Q: What surface does the binder cover? The target is a DUF1292 domain-containing protein from Ezakiella: MPESLAVFNESGEATNYLVQARFDLNGQEYIAISSAEDLSDELLFLRVEIDGSGNTIYTEPFPMETRKLEEKYKSIKKLLN

The starting binder is a nanobody: QVQLQESGGGLVQAGGSLRLSCAASGRTSSILAVGWFRQAPGKEREFVAAIFWITGITKYVDSVKGRFTISRDNSKNTVYLEMNSLKPEDTAVYYCGAQDISAPRDRYRNKYDYWGQGTQVTVSS

A: It covers a patch of strands and short loops. CDR1 meets target Glu3 and Arg22, CDR2 lies across the stretches around target Glu29 and Ile50, and CDR3 follows target Gly54 to Tyr58. Numbering is sequential along each chain, with no antibody scheme. Every structure and outcome here is computed rather than measured.

Q: In the first trial, is the predicted effect of Tyr112Arg on affinity positive, negative, or null?

A: Strongly negative. In CDR3, Tyr112 both rests against target Gly54 and hydrogen-bonds to its backbone. Arginine keeps the bond but loses the packing, and binder Gln99 loses its own bond to Gly54. Glycine leaves the backbone exposed, and a flat ring probably covers it better than a flexible chain does.

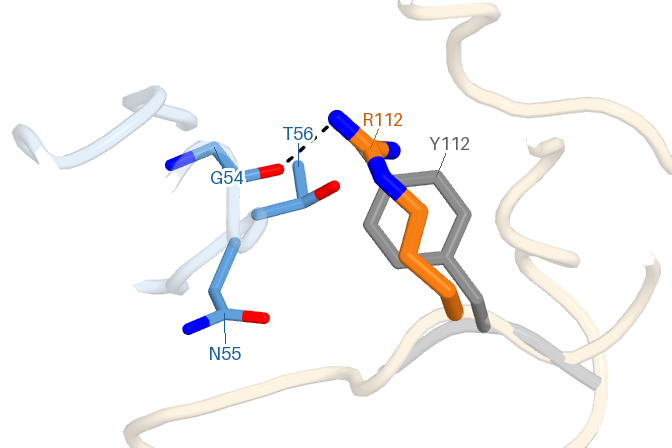
Tyr112Arg beside target Gly54, Asn55 and Thr56, with the old side chain gray, the new one orange and target residues blue. Each close-up shows one of several predicted models, with close polar atoms joined by dashes; the discussion ignores those that don't recur across predictions.

Q: What's Ile31Met + Ile101Leu + Tyr108His likely to do to binding?

A: Likely diminish it. Binder Met31 and Leu101 keep their predecessors' contacts. His108 retains a backbone bond to target Tyr58 but gives up tyrosine's packing against target Val7, Leu46 and Tyr58. CDR1 also loses its salt bridge and hydrogen bond to target Glu3. No single substitution can be blamed.

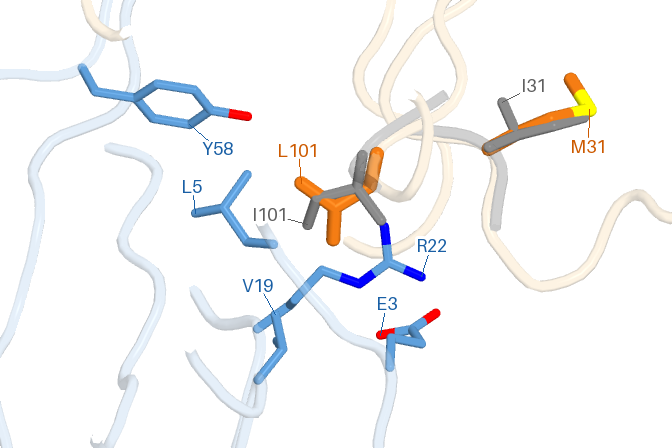
Ile101Leu and Ile31Met with target Glu3, Leu5, Val19, Arg22 and Tyr58.

Q: Is Asn110Gln + Lys111Ala predicted to strengthen binding?

A: Yes, and this becomes the baseline. In CDR3, Gln110 keeps asparagine's hydrogen bonds to target Thr56 and Tyr58, while position 111 only grazes target Asn55 before and after. Binder Arg105 now reaches Tyr58, but other contacts disappear, so the gain has no clear structural explanation.

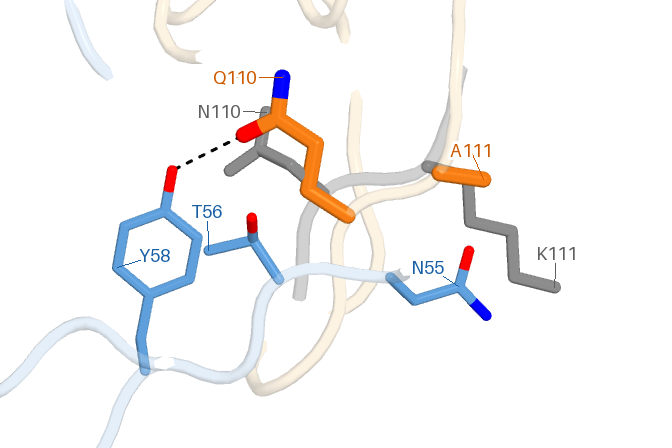
Asn110Gln and Lys111Ala with target Asn55, Thr56 and Tyr58.

Q: Assess whether Ala111Asp damages predicted binding.

A: It doesn't; binding is stable, and the baseline keeps alanine. Either side chain just brushes target Asn55, which probably leaves room for a charge here.

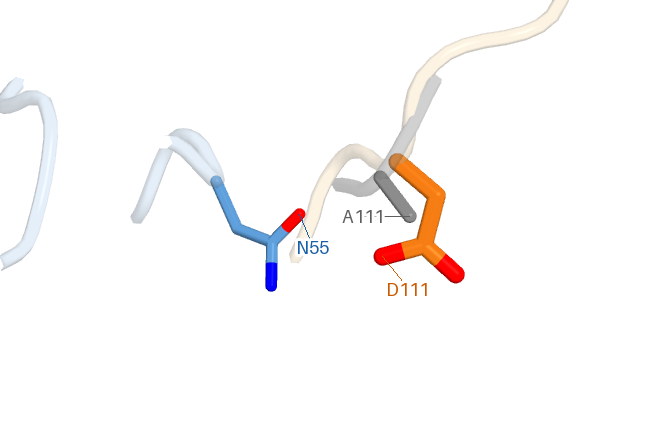
Ala111Asp beside target Asn55.

Q: Which way does Ile31Thr + Phe52Ile + Arg107Ile move predicted affinity?

A: Sharply down, with no reliable placement of the binder. In the baseline, binder Ile31 makes a backbone bond to target Arg22, Arg107 leans on target Phe8, and CDR2's Phe52 spans target Glu29, Val48, Glu49 and Ile50. Losing that broad ring is a plausible cause, but it isn't tested alone.

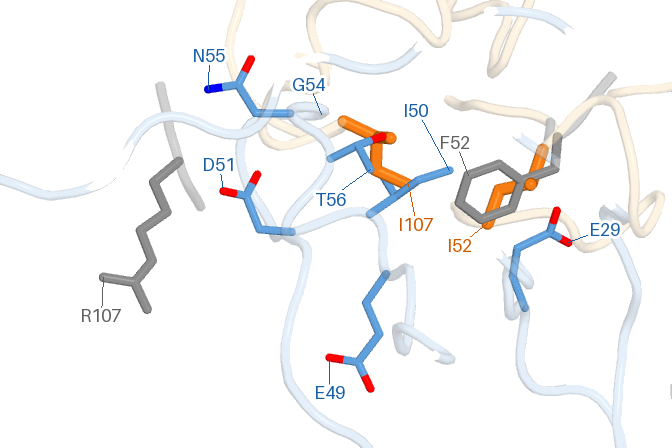
Phe52Ile and Arg107Ile laid onto the earlier pose, near target Glu29, Glu49, Ile50 and Thr56.

Q: What's the likely effect of Arg105Thr + Gln110Trp?

A: Much weaker predicted binding. Binder Arg105 lies against target Leu5 and Tyr58, whereas threonine finds no lasting partner. Trp110 trades glutamine's hydrogen bond to Tyr58 for packing against target Leu5, Val48, Thr56 and Tyr58. With contacts gained as well as lost, the size of the drop is hard to explain.

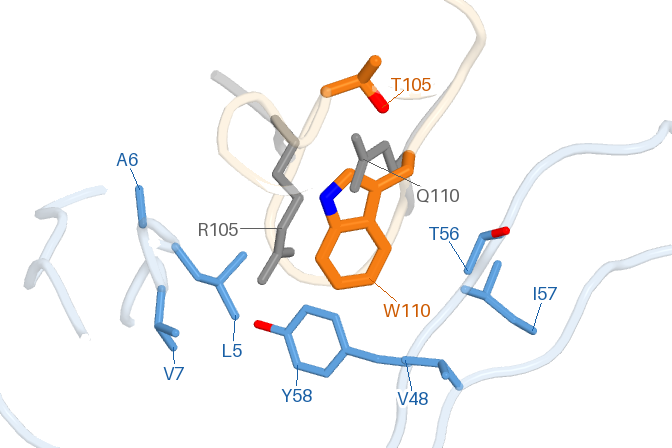
Gln110Trp and Arg105Thr with target Leu5, Val48, Thr56 and Tyr58.

Q: Does Ser102Gly + Tyr112Arg strengthen binding in the model?

A: No, modelled binding gets far weaker, and the binder's position becomes uncertain. CDR3's Ser102 only skims target Glu3 and Ser4. Tyr112Arg, which uncovers target Gly54, is already costly alone and may be enough to explain this.

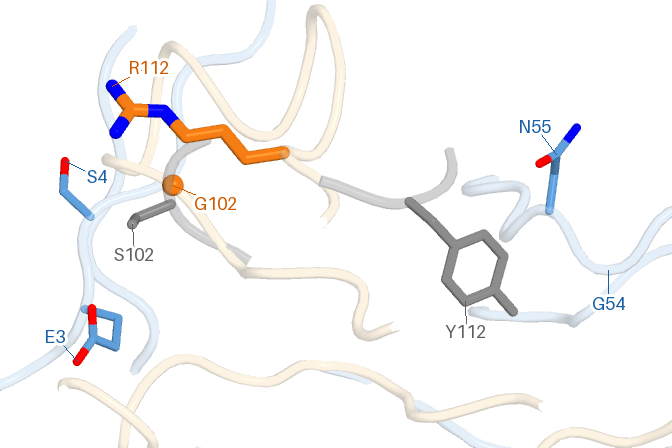
Tyr112Arg and Ser102Gly laid onto the earlier pose, near target Glu3, Ser4, Gly54 and Asn55.

Q: Is Gln110Trp alone expected to damage binding?

A: No; predicted binding improves, making this the baseline. Tryptophan keeps the backbone bond to target Thr56 and spreads over target Leu5, Val48, Thr56 and Tyr58, a largely nonpolar patch that seems to suit a big ring. Binder Arg105 leaves Leu5 and Tyr58, while Pro104 settles against Leu5. The earlier pair's loss therefore points to Arg105Thr in that sequence.

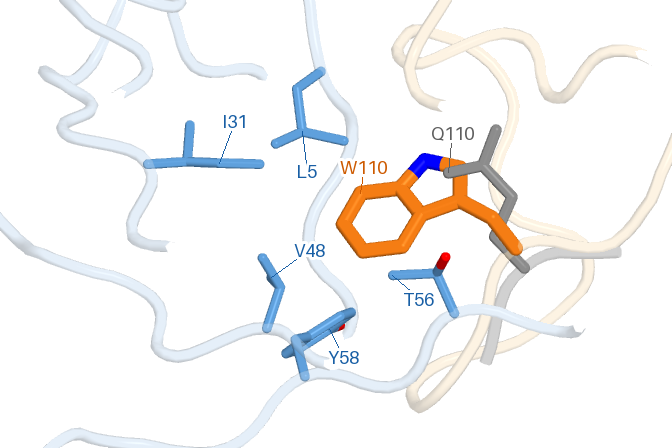
Gln110Trp with target Leu5, Ile31, Val48, Thr56 and Tyr58.

Q: Is the computed effect of Ser30Lys + Ala33Asn + Phe52His positive, negative, or null?

A: Strongly negative, and no dependable pose emerges. CDR1's Ser30 and Ala33 have only marginal contact with target Glu3 and Thr56, respectively. Binder Phe52 is much more involved, and a smaller, polar histidine may suit target Val48 and Ile50 poorly, though the other substitutions could contribute.

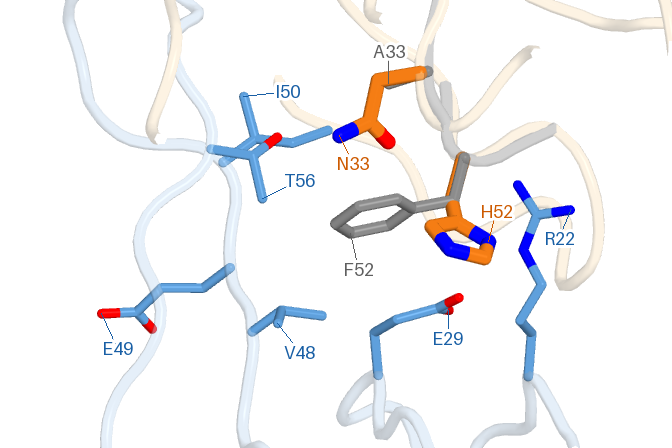
Phe52His and Ala33Asn laid onto the earlier pose, near target Glu29, Val48, Ile50 and Thr56.

Q: What's Arg109Ala + Trp110Asn likely to do?

A: Likely diminish binding. Binder Arg109 touches target Ile57, which alanine doesn't hold here. Asn110 still touches target Thr56 but loses the backbone bond and the ring's reach to target Leu5, Val48 and Tyr58. That lost coverage is a reasonable suspect.

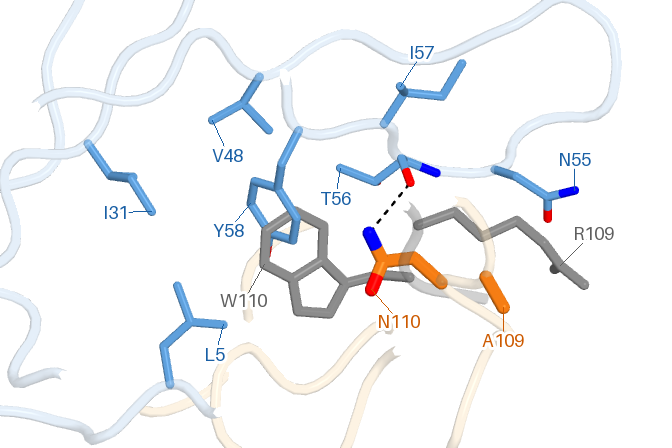
Trp110Asn and Arg109Ala with target Leu5, Val48, Thr56, Ile57 and Tyr58.

Q: Should we expect stronger binding from Arg105Thr + Tyr108Lys + Arg109Ala?

A: Yes, predicted binding strengthens, and all three enter the baseline. Lys108 keeps the backbone bond to target Tyr58 and adds packing against it. Ala109 maintains contact with target Ile57, and Thr105 grazes target Phe8 where arginine had no stable partner. Binder Pro104 gains Tyr58 and Asp106 gains Phe8, while Arg107 loses its contacts. The loop appears to resettle, so credit belongs to the set. Thr105 and Ala109 each appear in an earlier loss, suggesting that their neighbours matter.

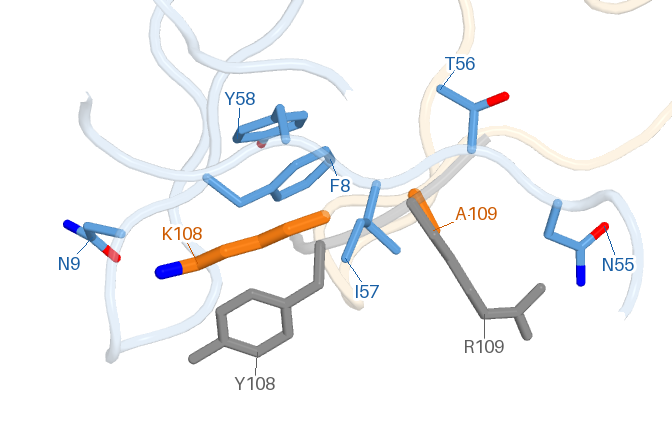
Tyr108Lys and Arg109Ala with target Phe8, Thr56, Ile57 and Tyr58.

Q: Assess whether Gln99Asp + Tyr112Ser damages modelled binding.

A: It does; binding suffers badly. Binder Gln99 hydrogen-bonds to target Thr56 and the backbone of Gly54, but the shorter aspartate keeps only Thr56. Ser112 makes no consistent contact, so Gly54 loses both hydrogen bonds and its aromatic cover.

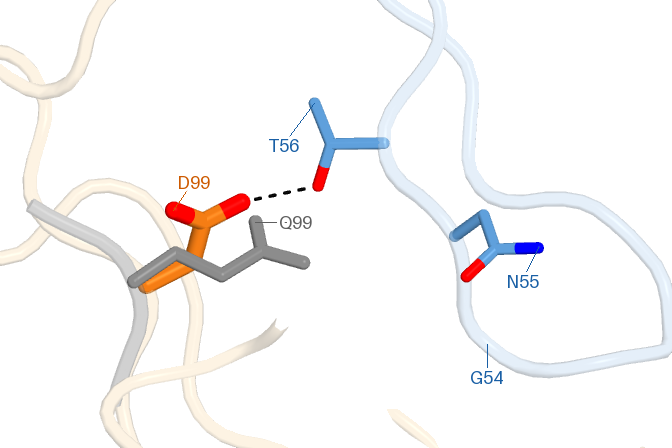
Gln99Asp with target Gly54, Asn55 and Thr56.

Q: And Tyr112Gln: positive, negative, or null for predicted affinity?

A: Strongly negative. Like arginine, glutamine keeps the hydrogen bond to target Gly54 without lying against it, and binder Gln99 again loses its bond there. A hydrogen-bond donor alone seems insufficient at 112.

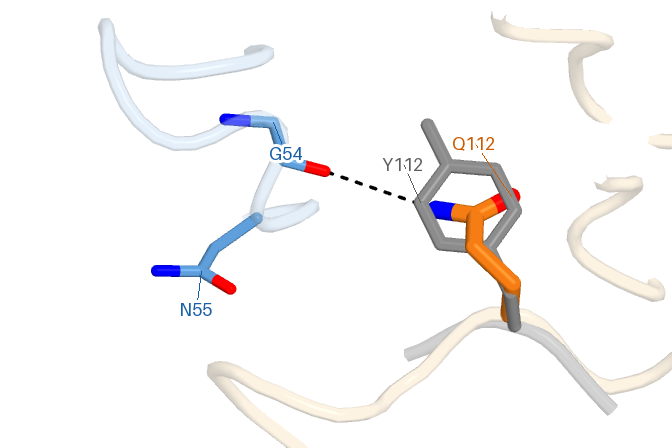
Tyr112Gln beside target Gly54 and Asn55.

Q: What's Leu32Ser likely to do to binding?

A: Likely diminish it greatly. CDR1's Leu32 presses against target Thr56, while serine merely brushes target Arg22. Binder Ile101 also loses touch with target Ile31. Leucine probably fills a nonpolar space that a small polar side chain leaves open.

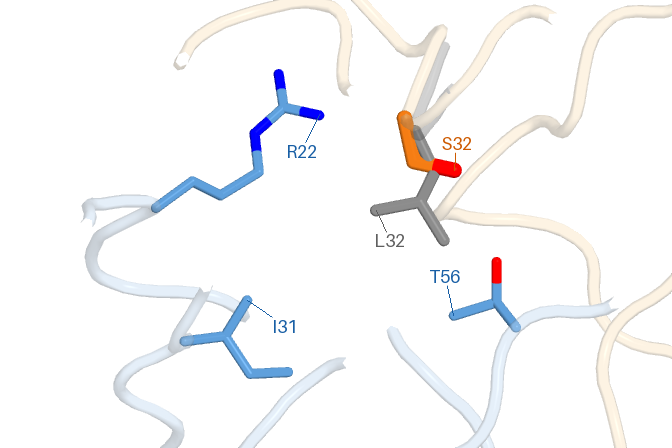
Leu32Ser with target Arg22, Ile31 and Thr56.

Q: Does Ile57Leu strengthen predicted binding?

A: No, it stays about the same, and the baseline keeps isoleucine. Both side chains at this CDR2 position lie along target Asp24, Gly27, Gln28 and Glu29. Similar nonpolar bulk appears to serve, whichever way it branches.

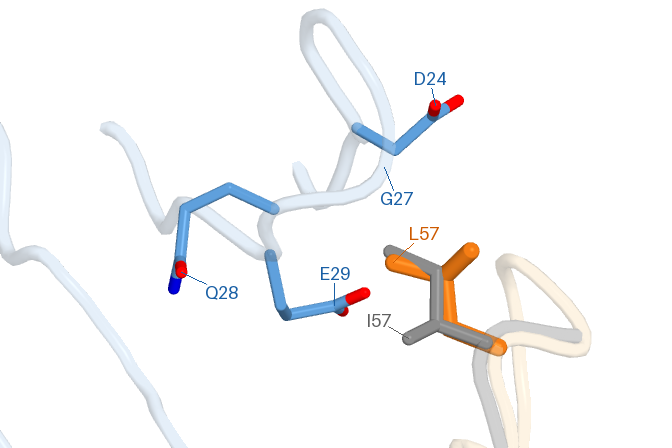
Ile57Leu with target Asp24, Gly27, Gln28 and Glu29.

Q: Does Ser30Asp + Trp110Asn damage binding in the predictions?

A: It does, severely. Where binder Ser30 is neutral, aspartate puts a negative charge beside target Glu3, and binder Arg27 and Ser29 lose their bonds to that glutamate, consistent with repulsion. Asn110 hydrogen-bonds to target Thr56 and Tyr58 but gives up tryptophan's contact with target Leu5 and Ile31. Both substitutions may contribute.

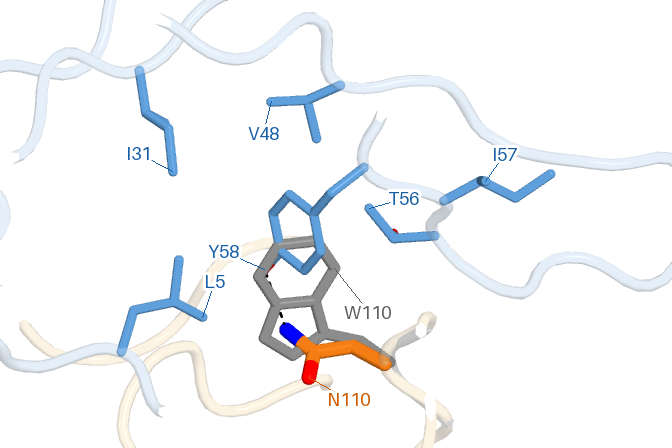
Trp110Asn with target Leu5, Ile31, Thr56 and Tyr58.

Q: How does Ile51Phe + Phe52Tyr + Tyr112Phe affect computed affinity?

A: It falls steeply, and the model finds no trustworthy pose. Binder Ile51, which hardly meets target Ile50, becomes bulkier. Position 52 gains a hydroxyl near target Val48 and Ile50, and 112 loses the hydroxyl that presumably bonds to target Gly54. Without a pose, these possible causes can't be separated.

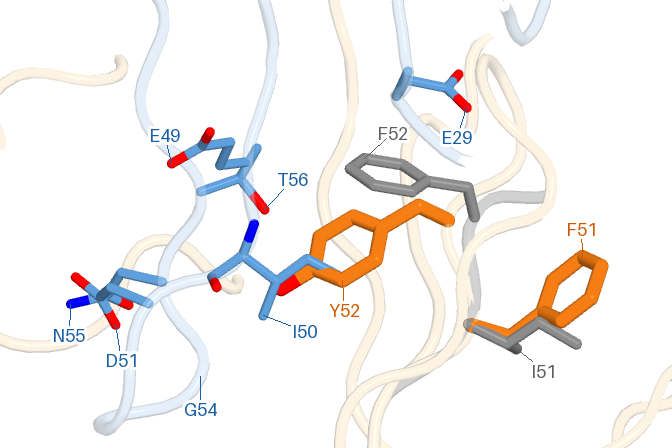
Phe52Tyr and Ile51Phe laid onto the earlier pose, near target Glu29, Glu49, Ile50 and Thr56.

Q: What's Ala109Arg + Trp110Asn likely to do to binding?

A: Likely diminish it. Binder Arg109 touches target Ile57 just as alanine does. Asn110 bonds to target Thr56 and Tyr58 but leaves target Leu5 and Ile31, and binder Ile101 and Pro104 lose contacts on the same patch. This again suggests that the ring matters.

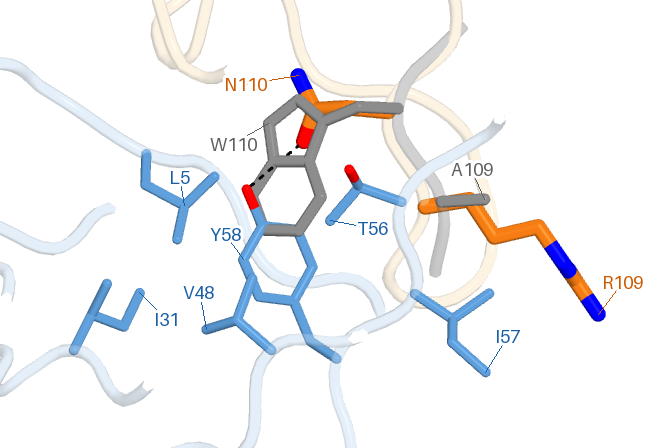
Trp110Asn and Ala109Arg with target Leu5, Ile31, Thr56, Ile57 and Tyr58.

Q: Which design comes out best overall?

A: The one carrying Arg105Thr + Tyr108Lys + Arg109Ala + Asn110Trp + Lys111Ala, all in CDR3. It has a confidently modelled interface and is predicted to bind far better than the start: QVQLQESGGGLVQAGGSLRLSCAASGRTSSILAVGWFRQAPGKEREFVAAIFWITGITKYVDSVKGRFTISRDNSKNTVYLEMNSLKPEDTAVYYCGAQDISAPTDRKAWAYDYWGQGTQVTVSS

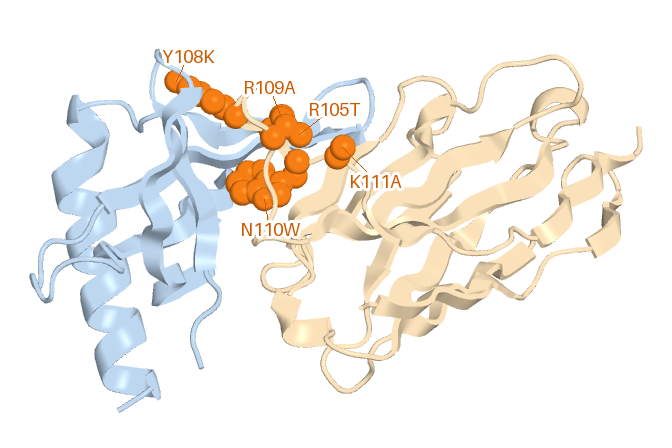
The whole final complex, target pale blue and binder pale orange, with side chains that differ from the start as orange spheres.

Q: What does this target want from a binder?

A: The predictions favor a large aromatic at binder position 110, over target Leu5, Ile31, Thr56 and Tyr58, with backbone bonds from 110 and 108 to that strand. They favor Tyr112 both covering and hydrogen-bonding to target Gly54, with Gln99 alongside, and nonpolar Leu32 against target Thr56. Binder Phe52 over target Val48 and Ile50 looks worth keeping, although it only ever changes in combination. Thr105, Lys108 and Ala109 are favored as a set.

Binder position 57 accepts isoleucine or leucine, and 111 accepts alanine or aspartate. The predictions argue against swapping the ring at 110 or 112 for a nonaromatic polar side chain, or putting serine at 32. More tentatively, they disfavor negative charge near target Glu3, where binder Arg27 and Ser29 supply a salt bridge and a hydrogen bond.